# Side-chain swaps in a nanobody against 3-hydroxylacyl-ACP dehydratase

The starting design is a 126-residue nanobody directed at a 3-hydroxylacyl-ACP dehydratase from Desulfobacterales. Its CDR1 and CDR2 lie along a strand of the target, while CDR3 reaches across a helix to the neighbouring loops and strands. All structures and binding outcomes here are computed, and none is measured.

Target sequence: MNIEDLLPHRGRMRLIDTILEVDQAHAVTEATVAAQWPLTTAQGASPLVLIELAAQTAGVCFGWQELQKPVDLRDAARGWLVGVKKALFHIDRISFPSCIVTRTQTFLQVEQYKEIVATASLGERTIAEIHLQVLQADQSAFHDPAD

Starting nanobody: QVQLVESGGGLVQPGGSLRLSCAASGSISSFSIMGWYRQAPGKQRELVAHILASGFTKYADSVKGRFTISRDNAKNTVYLQMNSLKPEDTAVYYCNEQRIIFDGGGLLPGDGYDSWGQGTQVTVSS

In silico complex, binder last:
């Protein structure tokens, strides 16, 4: 099995359908789980996909924060997941279709290191509790020298 | 990328009202964060209010209770109702669309872009 058969194309697949809320410290998004999502089978999606969904939701907040800066002060730096402190799943599989609401809150920020707490919900049911560790650095620091 | 055209600015007495409109040339997406910013002479541009497709709104403290942002998706238009206007509200008001771009370099987007209208002058003077 080729590893590229498990990965999306060259870009990251966007899971988020709608940004419901965003401000300085939090974001809320909505996404409908579909068969083209990563980590899916005929029986539904693995809850592990919710880690990626939480990361994309946190990214909404960080992207918005950058857009609030004057253009000449904006940083093209990207955030990289450097750890998952916690991932509790209260569901074994996510059926199609399912509308997931994801909430993230910046818990800690020290220089380029950030920690984000996230929850994912189906209706009023919390199905995941996730705590991400993110390092934000200059894009050049993580770019491969040649492709 | 949409083109944004503001209208509705003008000269008004303190305590008066104005309604600004921002027409977009294309569809305002569910990812668009639509906003009004203002810049007074000698000051930095500041956020006045923003609104999301969900209806979520956020206001600068200086305008809370006096200004209302709203959107009409069928008309691709965003409005700013400005009531109880004060001389310190005098500024050029800019409509803005912000989008967050997810492209495959990391877990968090490092990119986004904004589009700005040309601005409409609001002057509050006796």
């Amino acid at each position: 099995m080729n590893i590229e058969d498990l990965l999306p194309h060259r870009g990251r697949m966007r899971l988020i359908d709608t940004i419901l809320e965003v401000d300085q410290a939090h974001a809320v998004t909505e996404a409908t789980v579909a068969a083209q999502w990563p980590l899916t089978t005929a029986q539904g999606a693995s809850p592990l996909v919710l880690i990626e969904l939480a990361a994309q939701t946190a990214g909404v907040c960080f992207g918005w924060q950058e857009l609030q800066k004057p253009v000449d002060l904006r940083d093209a730096a990207r955030g990289w997941l450097v750890g998952v402190k916690k991932a509790l799943f209260h569901i074994d599989r996510i059926s199609f279709p399912s509308c997931i609401v994801t909430r993230t809150q910046t818990f800690l920020q020290v220089e380029q290191y950030k920690e984000i707490v996230a929850t994912a919900s189906l209706g009023e049911r919390t199905i995941a509790e996730i705590h991400l560790q993110v390092l934000q650095a200059d894009q050049s620091a993580f770019h491969d020298p040649a492709d | 990328q949409v083109q944004l055209v503001e209208s509705g600015g003008g000269l008004v007495q303190p305590g008066g009202s104005l309604r600004l409109s921002c027409a977009a040339s294309g569809s305002i997406s569910s990812f668009s964060i639509m906003g009004w910013y203002r810049q007074a002479p000698g000051k930095q541009r500041e956020l006045v209010a923003h609104i999301l497709a969900s209806g979520f709104t956020k206001y600068a403290d200086s305008v809370k209770g006096r200004f209302t942002i709203s959107r009409d998706n069928a008309k691709n238009t965003v409005y700013l109702q400005m009531n109880s206007l004060k001389p310190e509200d005098t500024a050029v008001y800019y409509c803005n669309e912000q989008r967050i771009i997810f492209d495959g370099g990391g877990l968090l987007p490092g990119d986004g872009y904004d589009s700005w209208g040309q601005g409409t002058q609001v002057t509050v003077s006796s």

Residues are numbered sequentially along each chain, without an antibody scheme. Binder F31, L52, S54 and F56 cover the target strand from D17 to V22. Binder I33, H50 and Q98 gather around target W64 on the helix, and binder D103 and D114 form salt bridges with target R78 and R74. Each step alters the running best and is compared with it.

## The helix face and the adjoining strand

The first step is I100P in CDR3, where isoleucine packs against target G63 and W64. The variant is predicted to bind more tightly and becomes the running best. The pose shifts: proline keeps G63 and trades W64 for target I19, while binder F31 and L108 shed some contacts. Proline restricts the backbone, which may hold the loop in a suitable shape.

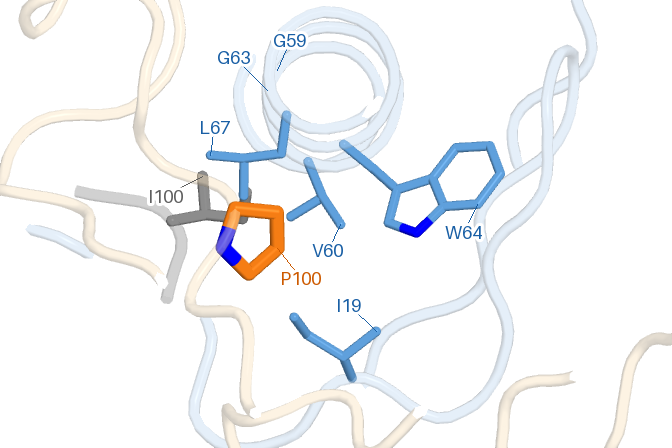
I100P near target I19, G63 and W64, with the old side chain gray, the new one orange and target residues blue. The close-ups each come from a single predicted structure, whose polar contacts are dashed; only those that persist from model to model count as bonds in the text.

Next comes S54F+L107Y. In CDR2, S54 hydrogen-bonds to the backbone of target L20, while L107 in CDR3 packs among target A55, A58, G59, F62, L81 and V134. The pair is predicted to be strongly deleterious, and no reliable pose emerges. Phenylalanine cannot make the serine's bond and tyrosine may crowd the leucine's pocket, but their effects cannot be separated.

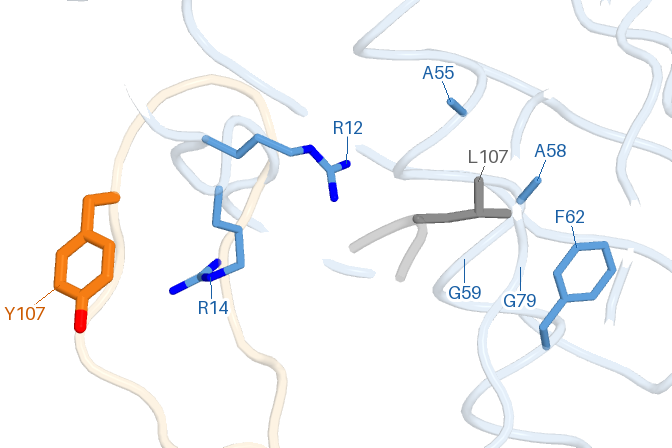
L107Y overlaid on the earlier pose, near target A55, G59 and F62.

In CDR1, F31N replaces a ring resting on target R14, I16 and I19. The modelled interface improves, and the swap is kept. With another shift in pose, asparagine hydrogen-bonds to the backbone of target D17 and I19 and packs on T18. A small amide seems to suit the exposed polar backbone of this strand better than a ring does.

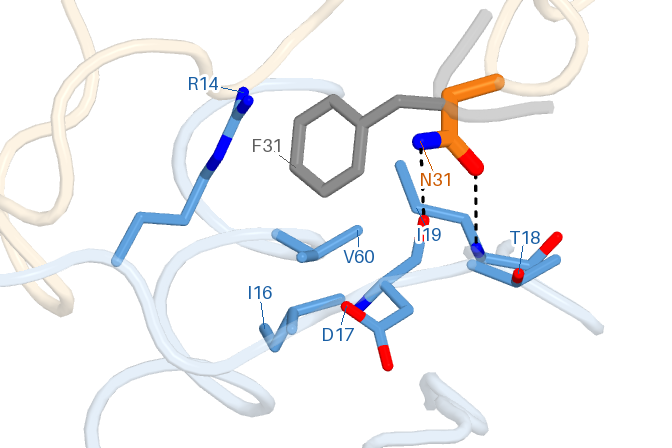
F31N beside target R14, D17, T18 and I19.

L108S shortens a CDR3 leucine that at this stage packs against target R78. Binding is predicted to be much weaker, with no dependable placement of the nanobody. In this arrangement of the loop, the leucine's packing may be hard to spare.

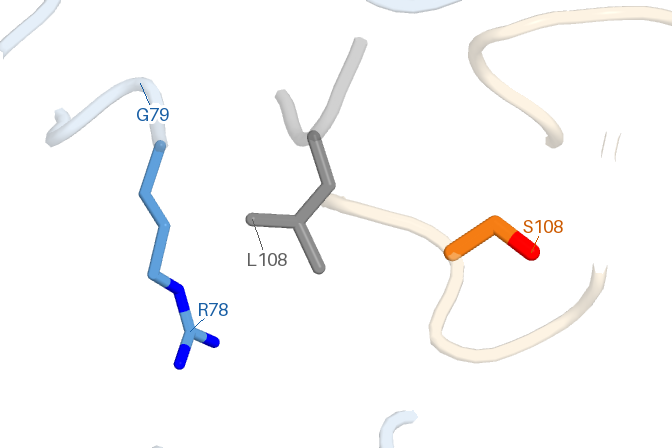
L108S overlaid on the earlier pose, next to target R78 and G79.

L52R puts a charge into CDR2, where leucine lies across target I19, L20, E21 and V22. The swap is expected to hurt badly, and the pose becomes uncertain. Although E21 offers an opposite charge, arginine probably fits this largely nonpolar patch poorly.

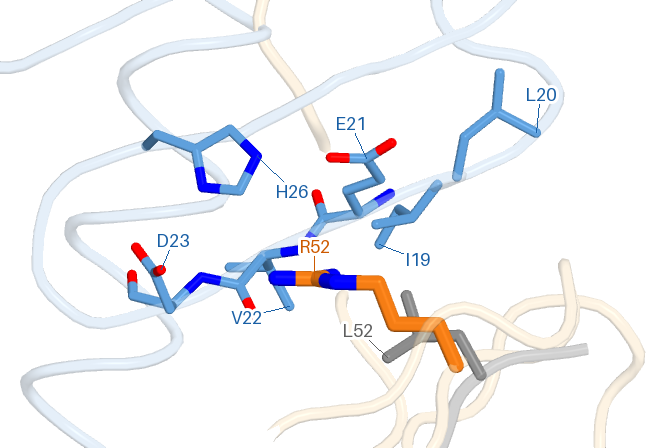
L52R overlaid on the earlier pose, along target I19 to V22.

## Around target R14 and the start of the strand

G104L adds a side chain to a CDR3 glycine that only grazes target R12, M13, R14, E52 and Q56. The modelled interface deteriorates sharply and yields no trustworthy pose. There may be little room here, or the loop may need backbone angles that glycine adopts most easily.

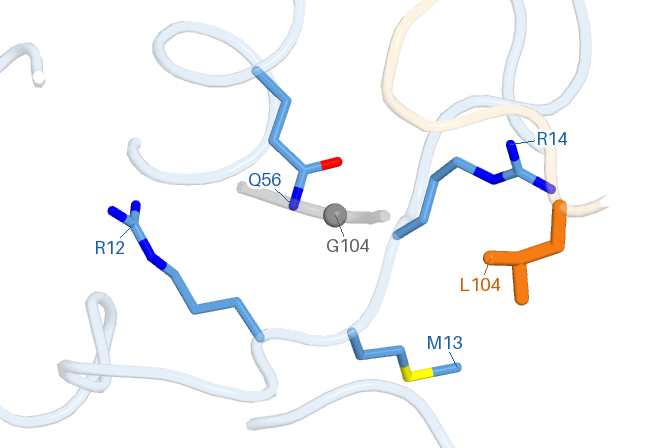
G104L overlaid on the earlier pose, near target R12, M13, R14 and Q56.

G104Q tries a polar side chain at the same lightly touching position. This variant is also predicted to bind far more weakly, without a settled pose. Since polar and nonpolar replacements fare alike, size or backbone flexibility probably matters more than polarity.

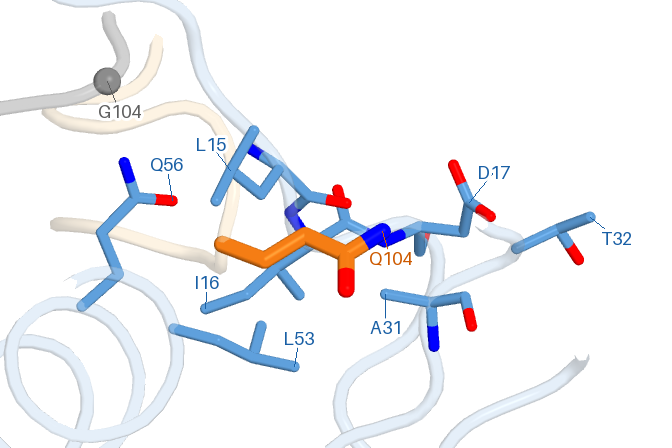
G104Q overlaid on the earlier pose, near target I16, D17 and Q56.

N31Y exchanges the asparagine bonded to the backbone of target D17 and I19 for tyrosine. It is predicted to be highly deleterious, leaving the binding mode unresolved. Both aromatic residues tried here trail asparagine, suggesting that the strand favors a short hydrogen-bonding group.

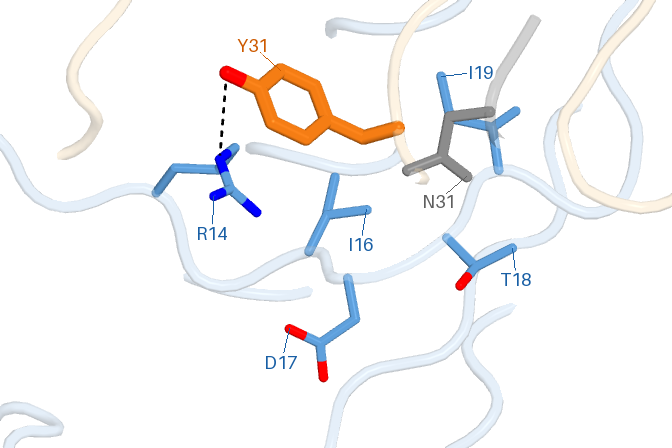
N31Y beside target D17, T18 and I19.

## CDR3 along the helix

I101L rearranges the branching of a side chain that just brushes target R14 and G59. Predicted binding weakens greatly, and no convincing pose remains. Such faint contacts do not explain the result.

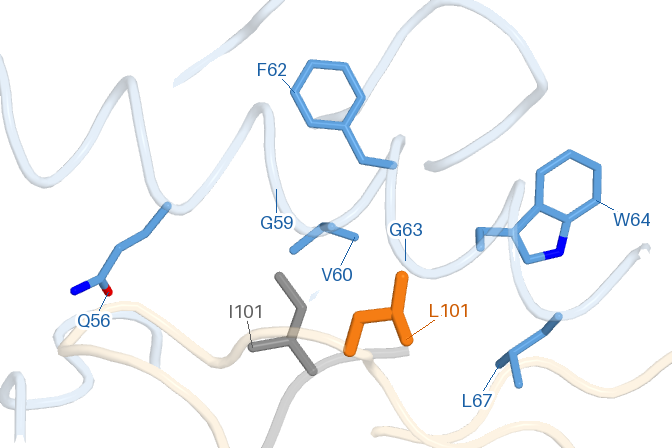
I101L overlaid on the earlier pose, near target G59, V60 and G63.

P100S+L107I alters the proline on target I19, G63 and L67, together with the leucine on target A55, G79, L81 and V134. The combination is expected to hurt severely, and the complex cannot be modelled with confidence. Serine may loosen the loop and isoleucine may fit the pocket poorly, though neither is tested alone.

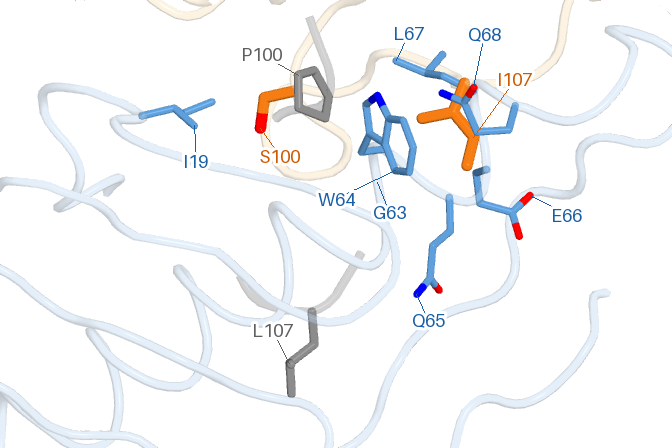
P100S+L107I overlaid on the earlier pose, with target I19, G63, W64 and L67.

P109S removes another CDR3 proline, this one resting on target A77. The variant is predicted to bind much more weakly and has no well-defined pose. The ring plausibly supplies both packing and a constraint on the loop.

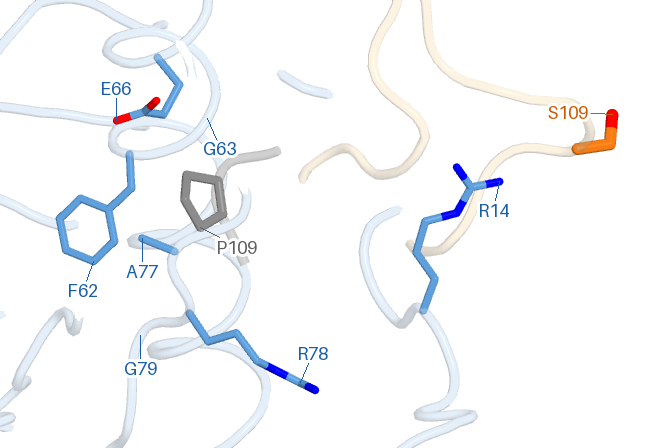
P109S overlaid on the earlier pose, near target F62, G63 and A77.

In I101E+F102L, the isoleucine lies at the fringe of target R14 and G59, and the phenylalanine's backbone hydrogen-bonds to R14. The pair is predicted to be beneficial and is carried forward. E101 makes no persistent target contact, L102 packs on target R14 and I19, and binder Q98 gains a hydrogen bond to the backbone of target L67. Leucine may seat the loop better while glutamate tolerates solvent, but the gain cannot be assigned to either swap.

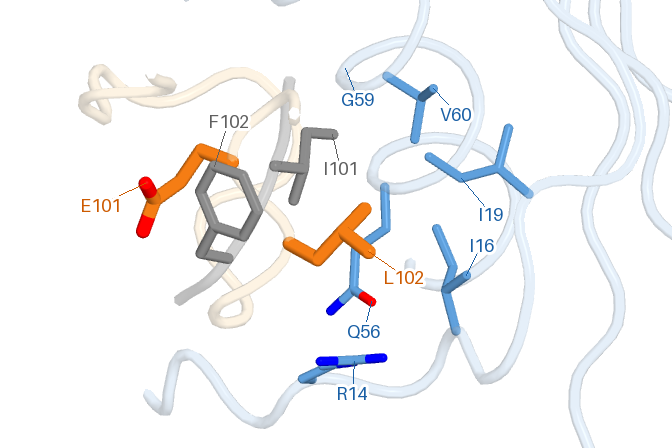
I101E+F102L near target R14, I19, G59 and V60.

## The two flanks and the centre of the site

F56L replaces a CDR2 ring that packs on target E21 and H26. The modelled interface deteriorates markedly. Leucine keeps E21 but no longer reaches H26, and binder L52, K58 and L107 lose contact with target V22, D23 and F62, respectively. The broad ring may steady the nanobody well beyond its own contacts.

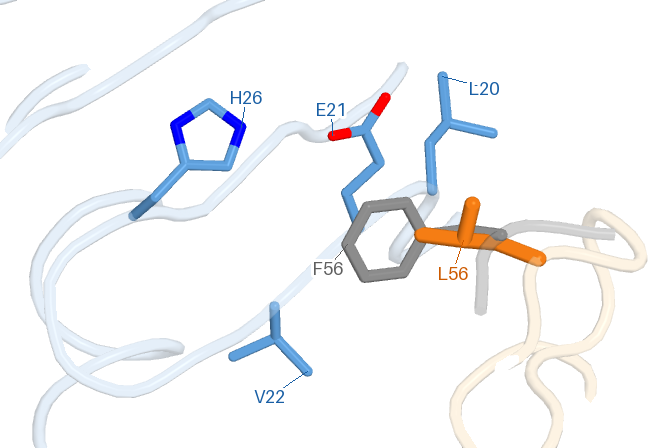
F56L beside target E21, V22 and H26.

L108S now returns on a running best that carries E101 and L102, in which the leucine only skims target R12, A77 and G79. Here it is predicted to bind more tightly, and it is retained. Serine hydrogen-bonds to the backbone of target H9 and G79, and its own backbone also pairs with H9, although binder P100 loses target G63. The reversal suggests that the intervening swaps reposition the loop, leaving leucine little to pack on and bringing backbone partners within reach of serine.

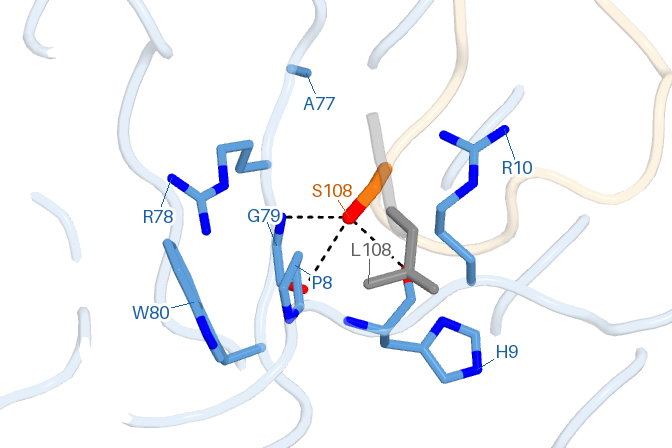
L108S among target H9, R10, A77 and G79.

I33L+L102K changes the CDR1 isoleucine on target V22 and W64 and the CDR3 leucine on target R14 and I19. Binding is predicted to weaken drastically, with no credible pose. Lysine would bring a positive charge close to R14, and leucine could disturb the fit against W64. Either or both may be responsible.

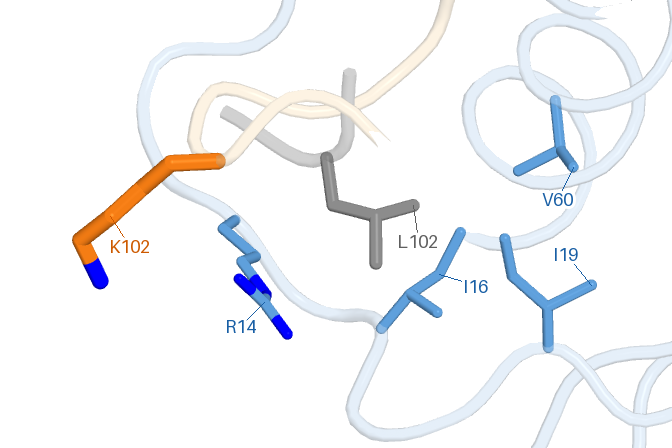
L102K overlaid on the earlier pose, near target R14, I16 and I19.

R99M removes the charge from a CDR3 residue in only marginal contact with target L67. The swap is predicted to be strongly deleterious. Methionine forms no lasting contact with the target, and so small a change in contacts does not account for the loss.

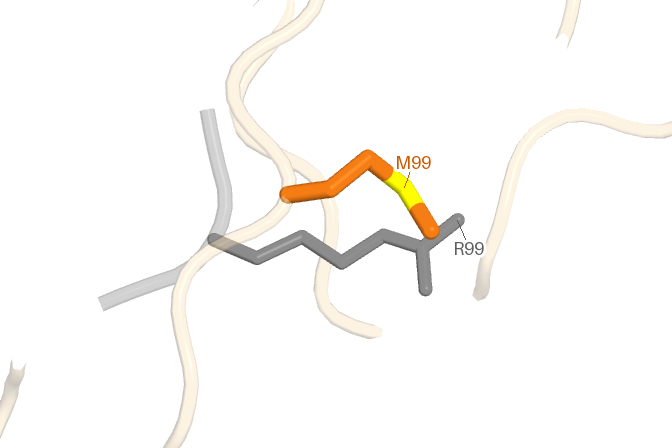
R99M in close-up, with no target residue near enough to be drawn.

## The resulting interface

The best design overall carries F31N+I100P+I101E+F102L+L108S. It is predicted to bind far more tightly than the start, and its interface is modelled with confidence.

Final nanobody: QVQLVESGGGLVQPGGSLRLSCAASGSISSNSIMGWYRQAPGKQRELVAHILASGFTKYADSVKGRFTISRDNAKNTVYLQMNSLKPEDTAVYYCNEQRPELDGGGLSPGDGYDSWGQGTQVTVSS

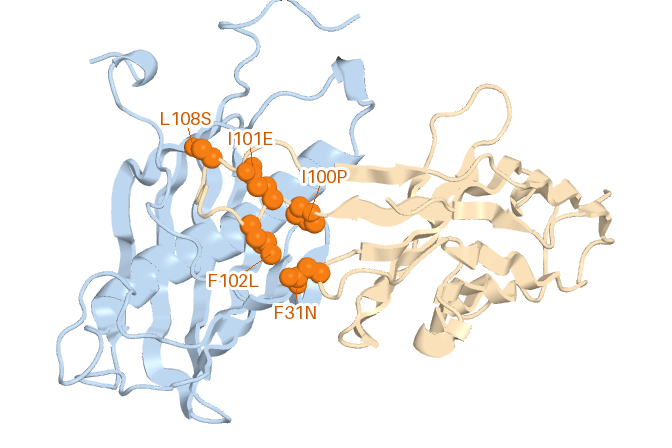
The final complex, with the target pale blue, the binder pale orange and the side chains that differ from the start as orange spheres.

Along the target strand, the predictions favor a small amide at binder position 31 for the backbone of D17 and I19, leucine at 52 over I19 to V22, and an aromatic ring at 56 reaching H26. Binder S54 bonds to the backbone of target L20, and binder K58 pairs with target D23. On the helix, binder I33, L47 and H50 pack around target W64, while binder Y37 and Q98 hydrogen-bond to target Q68.

In CDR3, the predictions favor prolines at 100 and 109, glycine at 104, and the E101 and L102 pair. Binder L107 occupies the pocket lined by target A55, F62, L81 and V134, and binder D103 and D114 form salt bridges with target R10 and R74. Serine at 108 is favored only in the loop that already carries E101 and L102.

The predictions argue against aromatics at binder position 31, arginine at 52, leucine at 56, bulk at 104 and serine at 109. The paired swaps involving 33, 54 and 107, and lysine at 102, warrant caution without singling out one cause. Even lightly touching residues are not free to vary, since both I101L and R99M are expected to hurt considerably.